Biochemist: The target is a pyridoxamine 5'-phosphate oxidase Alr4036 family FMN-binding domain-containing protein from Morchella, and the binder is a nanobody; each chain is numbered sequentially.
Target: MVHSHFPADPEWKVLLQDQLVKQPVNFFQLATVAEASVPHVRTLTLKGFLGETSYSKKSQIPEESRNPSARSDVFFITSNAQQTKFKDLAFSNQVEAVFWIAPAGTQWRIRGHAVVIGGKGELEATGRKELHRHLTTSDPSWSWEKELQKIYDGLDAKSRESFGESEEISEDFRLLVVVPEHIEADMLKPEEKKLHWAVEAEVASKV
Starting nanobody: QVQLQESGGGLVQPGGSLRLSCAASGTLARLLYLGWYRQAPGKERELVASILLSSNISYAESVEGRFTISRDNVKNTLYLQMNSLKPEDTAMYYCRDLIRDSWGQGTQVTVSS

A model of the two together, with the target as the first chain:
Amino acid sequence: MVHSHFPADPEWKVLLQDQLVKQPVNFFQLATVAEASVPHVRTLTLKGFLGETSYSKKSQIPEESRNPSARSDVFFITSNAQQTKFKDLAFSNQVEAVFWIAPAGTQWRIRGHAVVIGGKGELEATGRKELHRHLTTSDPSWSWEKELQKIYDGLDAKSRESFGESEEISEDFRLLVVVPEHIEADMLKPEEKKLHWAVEAEVASKV
Amino acid sequence: QVQLQESGGGLVQPGGSLRLSCAASGTLARLLYLGWYRQAPGKERELVASILLSSNISYAESVEGRFTISRDNVKNTLYLQMNSLKPEDTAMYYCRDLIRDSWGQGTQVTVSS
Repeated sequence: MVHSHFPADPEWKVLLQDQLVKQPVNFFQLATVAEASVPHVRTLTLKGFLGETSYSKKSQIPEESRNPSARSDVFFITSNAQQTKFKDLAFSNQVEAVFWIAPAGTQWRIRGHAVVIGGKGELEATGRKELHRHLTTSDPSWSWEKELQKIYDGLDAKSRESFGESEEISEDFRLLVVVPEHIEADMLKPEEKKLHWAVEAEVASKV
Repeated sequence: QVQLQESGGGLVQPGGSLRLSCAASGTLARLLYLGWYRQAPGKERELVASILLSSNISYAESVEGRFTISRDNVKNTLYLQMNSLKPEDTAMYYCRDLIRDSWGQGTQVTVSS
């Protein structure tokens, strides 16, 4: 048996990924909450589930491109630290992602919190620790440094222009990782269905 | 391509029971949204029961309480348990993968005294 000990994917992820692979690029809208509870929203390009993508420049996540030694239920985008969404996250880590997947006639609403990776200090260390608990890997050589380098090396040409041509990861490079807590899917076809999931919060393992 | 094959149809008296099976082959991917349809002579095909993922189940009003849909993901097989059968349940029954829009060949159910 090639894969073992990985928990089964949650059903929302199984259904969502079945729909995502039917599109060459997957956009979604991410809402953030700024100071004074002011909402902001923008369109972002899904890069994948943390640890699973091949990080090809096409950004498609087919099953054969997944890292066979890693799984997670958290998804991410790449961005530049100067973007205004990171100012919002300083006030609140609460986010909501909306996917409209036209081939499937399905709207996804995924609410949760954001974790930002690529900075320094205690906030970075805490974020890495939290996200590592969401990652299941059988690769003993896995590290954040290797993972970040793989993601950075796989940036498409347009994204790479923002950071220059050096192989060294730019200090402005960021991952924004969404940790889902509540998920809704409204399917319009082939039959109308409304689906809801609550992702159970795990007790911190620091006891 | 997904291949679907129904079995378990037949002739039964009113009040009887049958269990239909639909075996799926020809794919490595998990089938996510499956259903049973039926077509009586001269009528349009109608949804009888569906199951999305493991537990999102729907029934036609005319069969609710009498029919039970279930699936076995290890065997990749869909089932329809039909109890308290009535003459109006007489139809050709079809298995469908609702995502791929793939159909089986059908199995005849005839309820006659």
Structures and binding effects alike are computed, not measured, and could be wrong. The first variant is Y33N/L53G/S54D, with one edit in CDR1 and two in CDR2. How does it compare with the parent, the starting design?

Structural biologist: It ranks far lower in the prediction, so the parent stays. In the parent, the binder's Tyr33 lies against the target's Met187, Pro190 and Lys193, while Leu53 sits among Glu11, Leu15 and Trp197. Ser54 hydrogen-bonds Glu11 through both backbone and side chain. The variant has no reliable modelled pose, so its new contacts are unknown. Asn33 and Gly53 probably give up too much nonpolar surface, though the edits can't be separated.

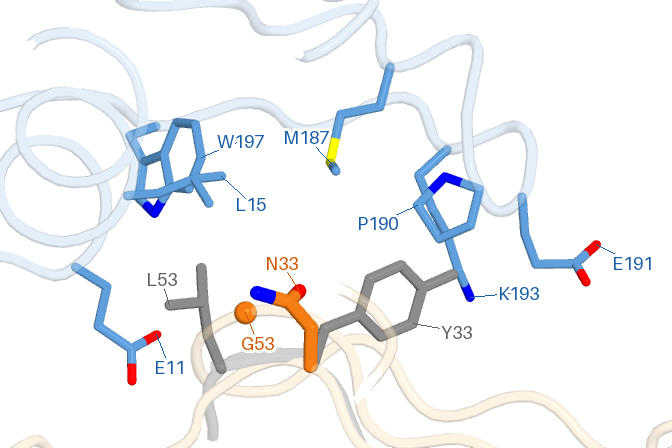
Close-up of Y33N and L53G laid onto the parent's pose, with old side chains in gray, new ones in orange and the target's Glu11, Leu15, Met187, Pro190, Glu191, Lys193 and Trp197 in blue. Throughout, dashed lines are the polar contacts of just the one model drawn; the discussion ignores those that don't recur across predictions.

Biochemist: What about L53A/S54Q/L98H, which reaches into CDR3 as well?

Structural biologist: The prediction puts it far behind, and the parent is kept. Leu98 of the binder rests on the target's Pro190, a nonpolar contact that histidine may serve less well. Ala53 is also much smaller than the leucine that touches Leu15 and Trp197, and Gln54 replaces the serine bonded to Glu11. No trustworthy pose shows what replaces those contacts, or which edit costs most.

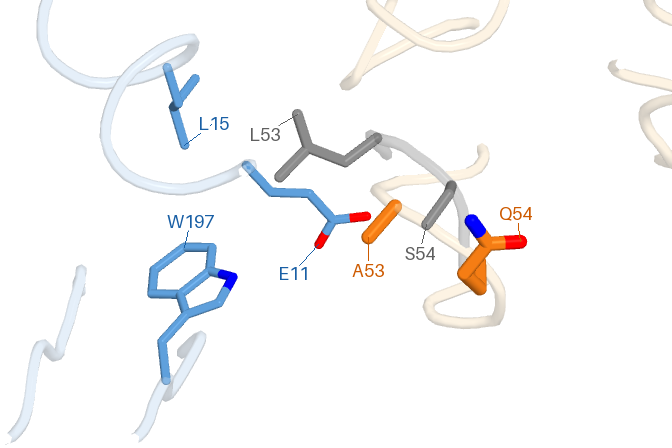
Close-up of L53A and S54Q with the target's Glu11, Leu15 and Trp197.

Biochemist: Now L32N/L52Y/L98S, one edit in each CDR.

Structural biologist: This is predicted to destabilize the complex severely, so nothing carries forward. The parent's Leu32 contacts Val14, Leu15 and Asp18 on a target helix, and Leu52 covers Lys193 and Leu195 on a strand. Asn32 and Ser98 put polar groups where leucines had been making nonpolar contact, a likely part of the loss. The variant's own interface can't be modelled with confidence.

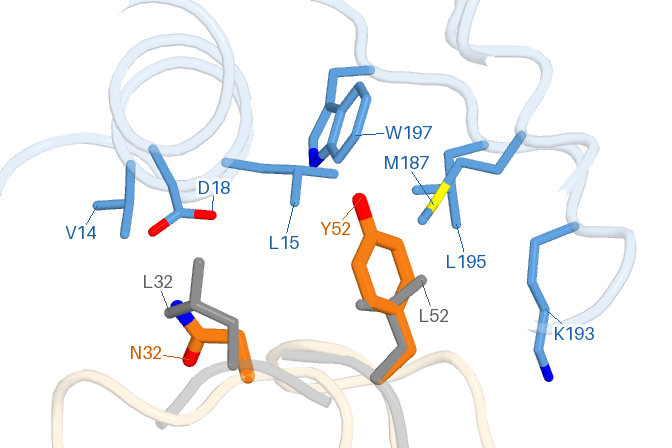
Close-up of L52Y and L32N laid onto the parent's pose, with the target's Val14, Leu15, Asp18, Met187, Lys193, Leu195 and Trp197.

Biochemist: How does L53T/S58D/L98T do? Ser58, at the end of CDR2, hydrogen-bonds the target's Lys193.

Structural biologist: Far worse than the parent, by the prediction, and it is dropped. An aspartate at 58 might seem a good partner for a lysine, but any such benefit doesn't rescue the trio. Thr53 and Thr98 are smaller and more polar than the leucines against Leu15, Trp197 and Pro190, which may explain some of the damage. With no dependable pose, Asp58 can't be judged alone.

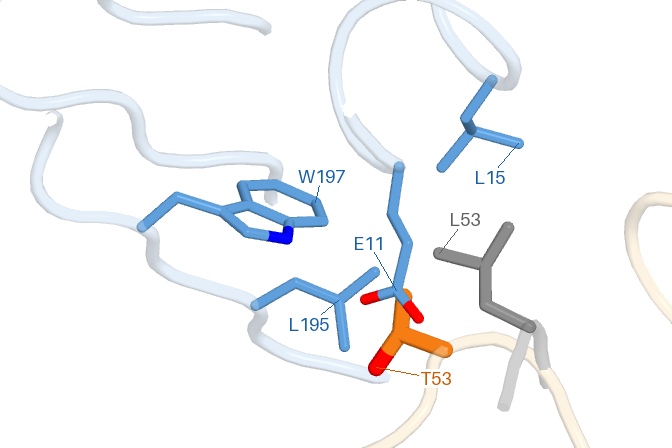
Close-up of L53T with the target's Glu11, Leu15, Leu195 and Trp197.

Biochemist: And L32A/Y33D/L52I, with two edits in CDR1 and one in CDR2?

Structural biologist: The combination is predicted to be very harmful, and the parent stands. Asp33 could in principle attract Lys193, but it gives up the aromatic ring that Tyr33 lays against Met187 and Pro190. Ala32 also offers less surface to Val14 and Leu15. Those losses probably outweigh any gain in charge, although the new arrangement isn't modelled reliably. Ile52 is the mildest swap, and its share is unknown.

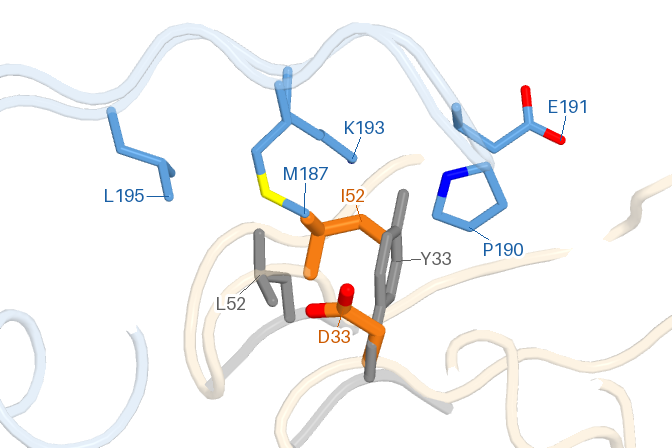
Close-up of L52I and Y33D laid onto the parent's pose, with the target's Met187, Pro190, Glu191, Lys193 and Leu195.

Biochemist: Consider L52W/S58D/L98I. Two edits keep a nonpolar side chain, and one adds an acid.

Structural biologist: It comes out far behind in the prediction, so the parent is unchanged. Leu52 touches Lys193 and Leu195, and the much bulkier tryptophan may not fit that space. Ile98 is still nonpolar and Asp58 still faces a lysine, so the old contacts alone don't explain so large a drop. The model can't place the variant securely.

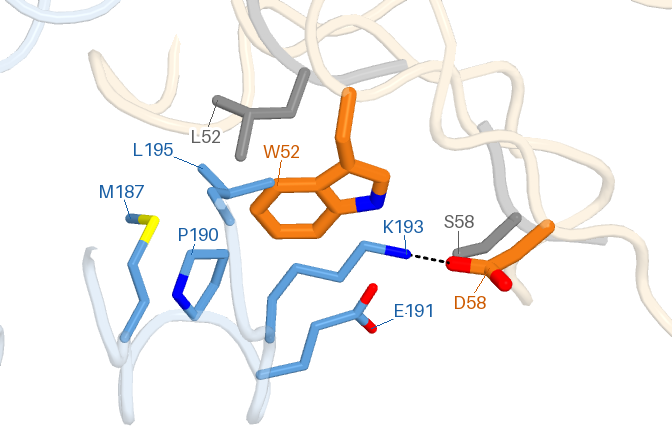
Close-up of L52W and S58D with the target's Met187, Pro190, Glu191, Lys193 and Leu195.

Biochemist: Y33A/N56W/L98E touches all three CDRs. Asn56 hydrogen-bonds Lys193 and lies on Leu195.

Structural biologist: It ranks far lower, and none of it is kept. Ala33 removes the tyrosine ring from Met187, Pro190 and Lys193, while Glu98 places a charge where leucine met Pro190. Either could plausibly hurt. What Trp56 contributes is hidden, because the trio has no credible pose.

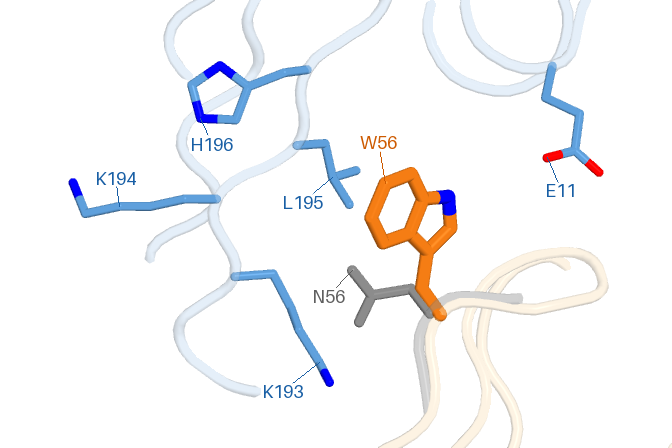
Close-up of N56W laid onto the parent's pose, with the target's Glu11, Lys193, Lys194, Leu195 and His196.

Biochemist: What happens with L52I/S54D/L98F?

Structural biologist: The prediction is strongly unfavorable, and the parent holds. Phe98 remains nonpolar but is larger than the leucine on Pro190, so crowding is possible. Ile52 is a modest change of shape, and Asp54 takes over from the serine bonded to Glu11. The contacts don't settle which edit matters, and no pose is firm enough to help.

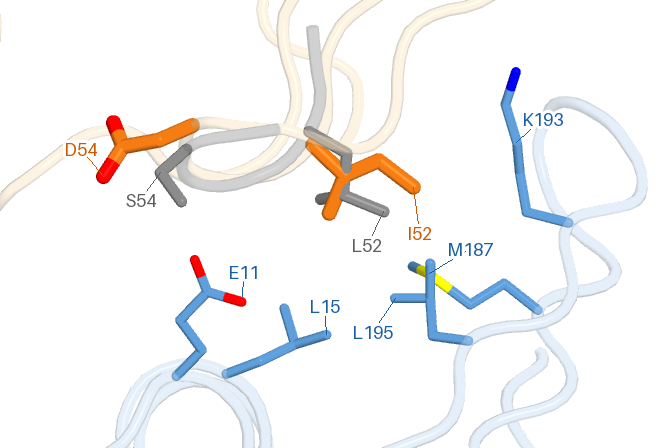
Close-up of L52I and S54D with the target's Glu11, Leu15, Met187, Lys193 and Leu195.

Biochemist: L32F/S50H/L52F brings in three rings. Ser50, at the start of CDR2, only grazes Lys193.

Structural biologist: It is predicted to destabilize the complex by a wide margin, so the parent remains. Phe32 and Phe52 keep the nonpolar character that suits Val14, Leu15 and Leu195, so polarity isn't the obvious problem there. Their size may be. His50 has no clear attraction to a lysine, but its effect can't be isolated, and the modelled pose is too uncertain to read.

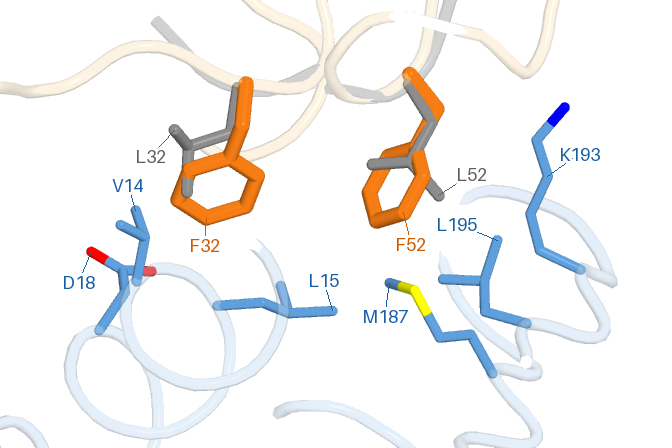
Close-up of L52F and L32F with the target's Val14, Leu15, Asp18, Met187, Lys193 and Leu195.

Biochemist: And Y33R/S50N/L52M?

Structural biologist: Far behind the parent again, in the prediction, and not carried forward. Arg33 brings a positive charge to a site beside Lys193 and loses the aromatic ring, so repulsion is a reasonable suspect. Met52 is still nonpolar, and Asn50 replaces a residue with little contact. No new interactions can be assigned with confidence.

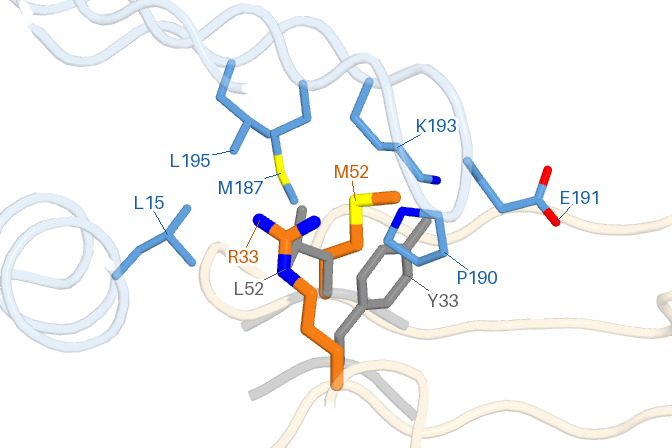
Close-up of Y33R and L52M laid onto the parent's pose, with the target's Leu15, Met187, Pro190, Glu191, Lys193 and Leu195.

Biochemist: S50D/S54D/N56W sits entirely in CDR2. How does it fare?

Structural biologist: It comes out ahead in the prediction, and all three edits carry forward into a new parent. Asp50 forms a salt bridge with Lys193, where Ser50 had made only slight contact. Trp56 swaps Asn56's hydrogen bond to Lys193 for one to Glu11, and covers Leu195, His196 and Trp197. Asp54 has a drawback: its negative charge lies close to Glu11's.

Elsewhere, Tyr37 gains a hydrogen bond to Glu191. Leu52 moves from Lys193 onto Leu15, while Leu32 and Leu53 lose their contact with Leu15. The salt bridge and wider aromatic contact probably outweigh the acid pair, but the edits weren't separated.

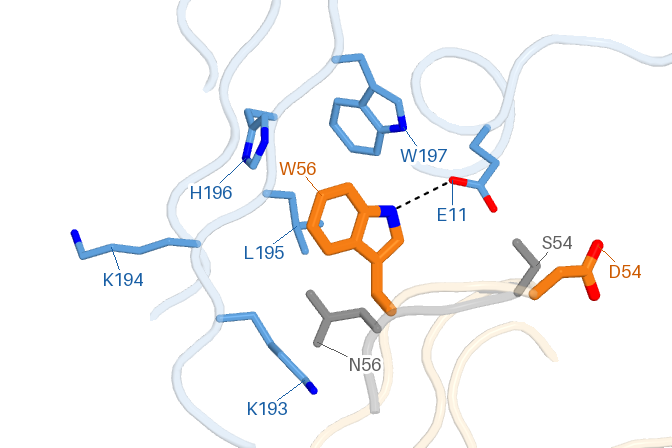
Close-up of N56W and S54D with the target's Glu11, Lys193, Lys194, Leu195, His196 and Trp197.

Biochemist: On that new parent, try L52H/S55R/L98V. Ser55 hydrogen-bonds Glu11 there.

Structural biologist: It ranks far lower, and the new parent stays. Leu52 now rests on Leu15 and Leu195, a nonpolar setting that histidine probably suits poorly. Arg55 might be expected to attract Glu11, yet the trio still fails in the prediction. Val98 is a small change. With no reliable pose, their shares remain unknown.

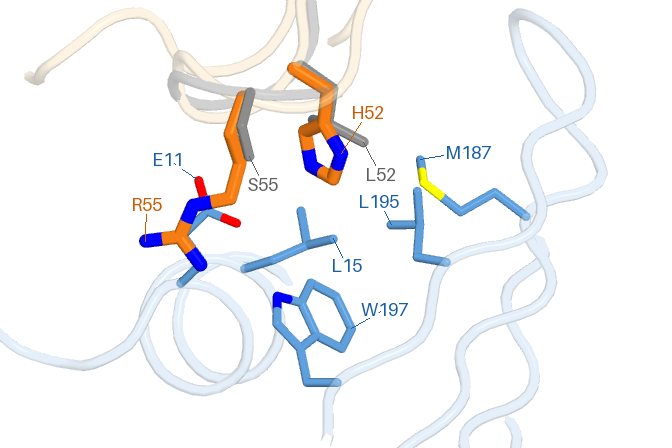
Close-up of L52H and S55R laid onto the parent's pose, with the target's Glu11, Leu15, Met187, Leu195 and Trp197.

Biochemist: L32I/Y33L/R96D, then. Arg96, in CDR3, lightly touches Pro190 and Glu191.

Structural biologist: It is predicted to be very harmful, and the parent is retained. Asp96 would put a negative charge near Glu191, and Leu33 lacks the ring and hydroxyl of Tyr33. Either may contribute. Ile32 stays nonpolar beside Val14 and Asp18, so it is harder to fault. The variant's contacts can't be modelled dependably.

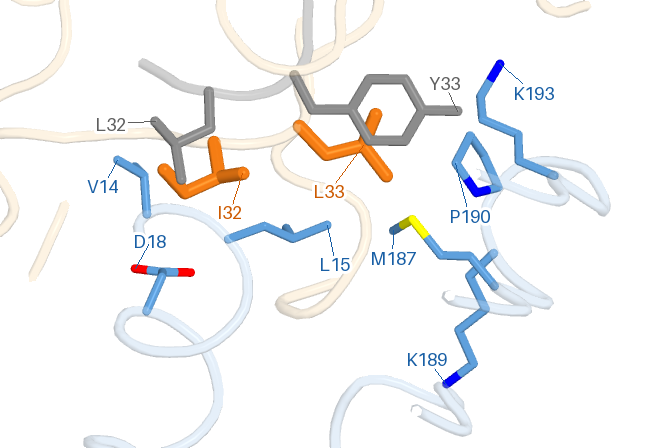
Close-up of Y33L and L32I with the target's Val14, Leu15, Asp18, Met187, Lys189, Pro190 and Lys193.

Biochemist: What of L52W/W56Y/I99L? Ile99, in CDR3, makes only slight contact with Asp18 and Lys22.

Structural biologist: The prediction places it far behind, so the parent is unchanged. Tyr56 keeps an aromatic ring near Leu195, His196 and Trp197, and Leu99 is a conservative swap. Bulk at Trp52, beside Leu15 and Leu195, is the more plausible difficulty, but that is an inference without a solid pose behind it.

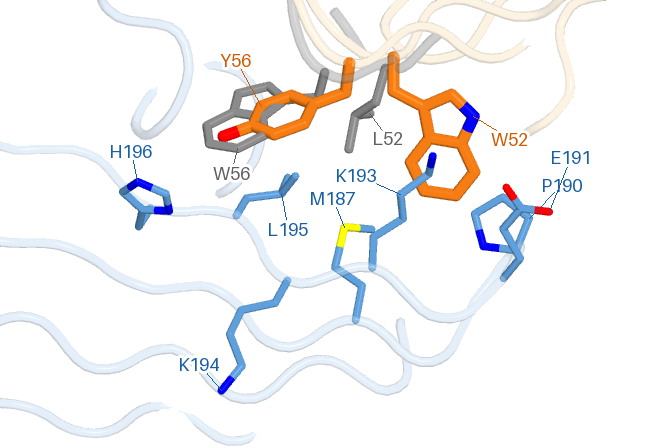
Close-up of W56Y and L52W with the target's Met187, Pro190, Glu191, Lys193, Lys194, Leu195 and His196.

Biochemist: And L52V/W56F/L98A, which trims three side chains?

Structural biologist: This variant is predicted to be helpful, ranking above its parent, and all three edits are kept. Val52 returns to Lys193 and holds Leu195 but leaves Leu15. Phe56 keeps Leu195 and Trp197 while giving up His196 and the hydrogen bond to Glu11. Ala98 still touches Pro190.

Around them, Leu32 and Leu53 regain Leu15, and Tyr33's side chain hydrogen-bonds the backbone of Glu191. Smaller side chains may let the neighboring residues settle better, though no single edit can take the credit.

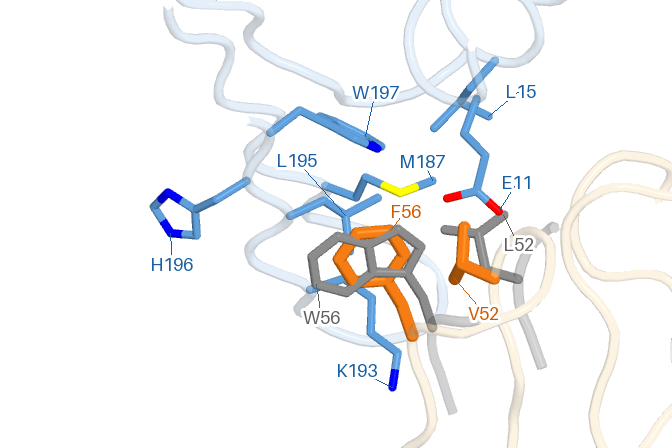
Close-up of W56F and L52V with the target's Glu11, Leu15, Met187, Lys193, Leu195, His196 and Trp197.

Biochemist: Which design finishes as the best?

Structural biologist: That last one. It carries S50D/L52V/S54D/N56F/L98A relative to the start and is predicted to rank far above it, with moderate confidence in the modelled interface.
Final nanobody: QVQLQESGGGLVQPGGSLRLSCAASGTLARLLYLGWYRQAPGKERELVADIVLDSFISYAESVEGRFTISRDNVKNTLYLQMNSLKPEDTAMYYCRDAIRDSWGQGTQVTVSS

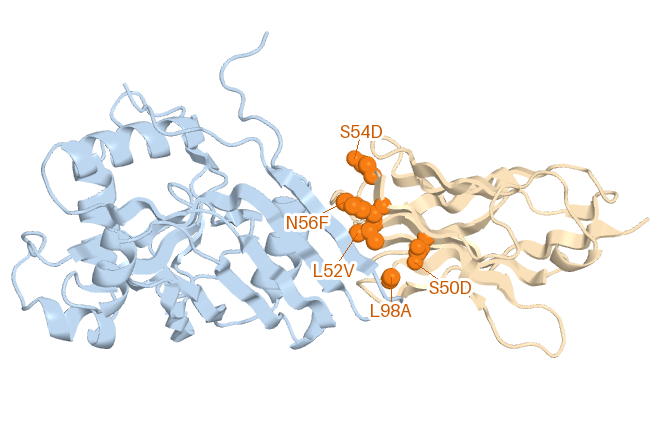
The whole final complex, with the target in pale blue, the binder in pale orange and the side chains that differ from the start as orange spheres.

Biochemist: So what does this target want from a binder?

Structural biologist: The predictions favor a nonpolar core flanked by well-placed charge. Leucines at 32 and 53 suit the helix around Val14 and Leu15, with Leu53 also reaching Trp197. Every replacement tried at either position fell in a losing group. Tyr33 serves Met187, Pro190 and Lys193, and none of its five substitutes appeared in a winner.

At 50, an acid suits Lys193. At 52, compact valine is favored, while larger aromatics appeared only in losing groups. At 56, an aromatic ring suits Leu195 and Trp197; tryptophan and then phenylalanine were accepted, though tryptophan also appeared in one failure. At 98, a small alanine is enough for Pro190, and polar, charged or bulkier choices never featured in a gain. Ser58 is best left bonded to Lys193.

Avoid positive charge beside Lys193 and, with less certainty, added acid near Glu191. Asp54 is tolerated in the best design despite Glu11, but it isn't shown to help. Because edits always came in threes, these are leanings to test one at a time, not settled rules.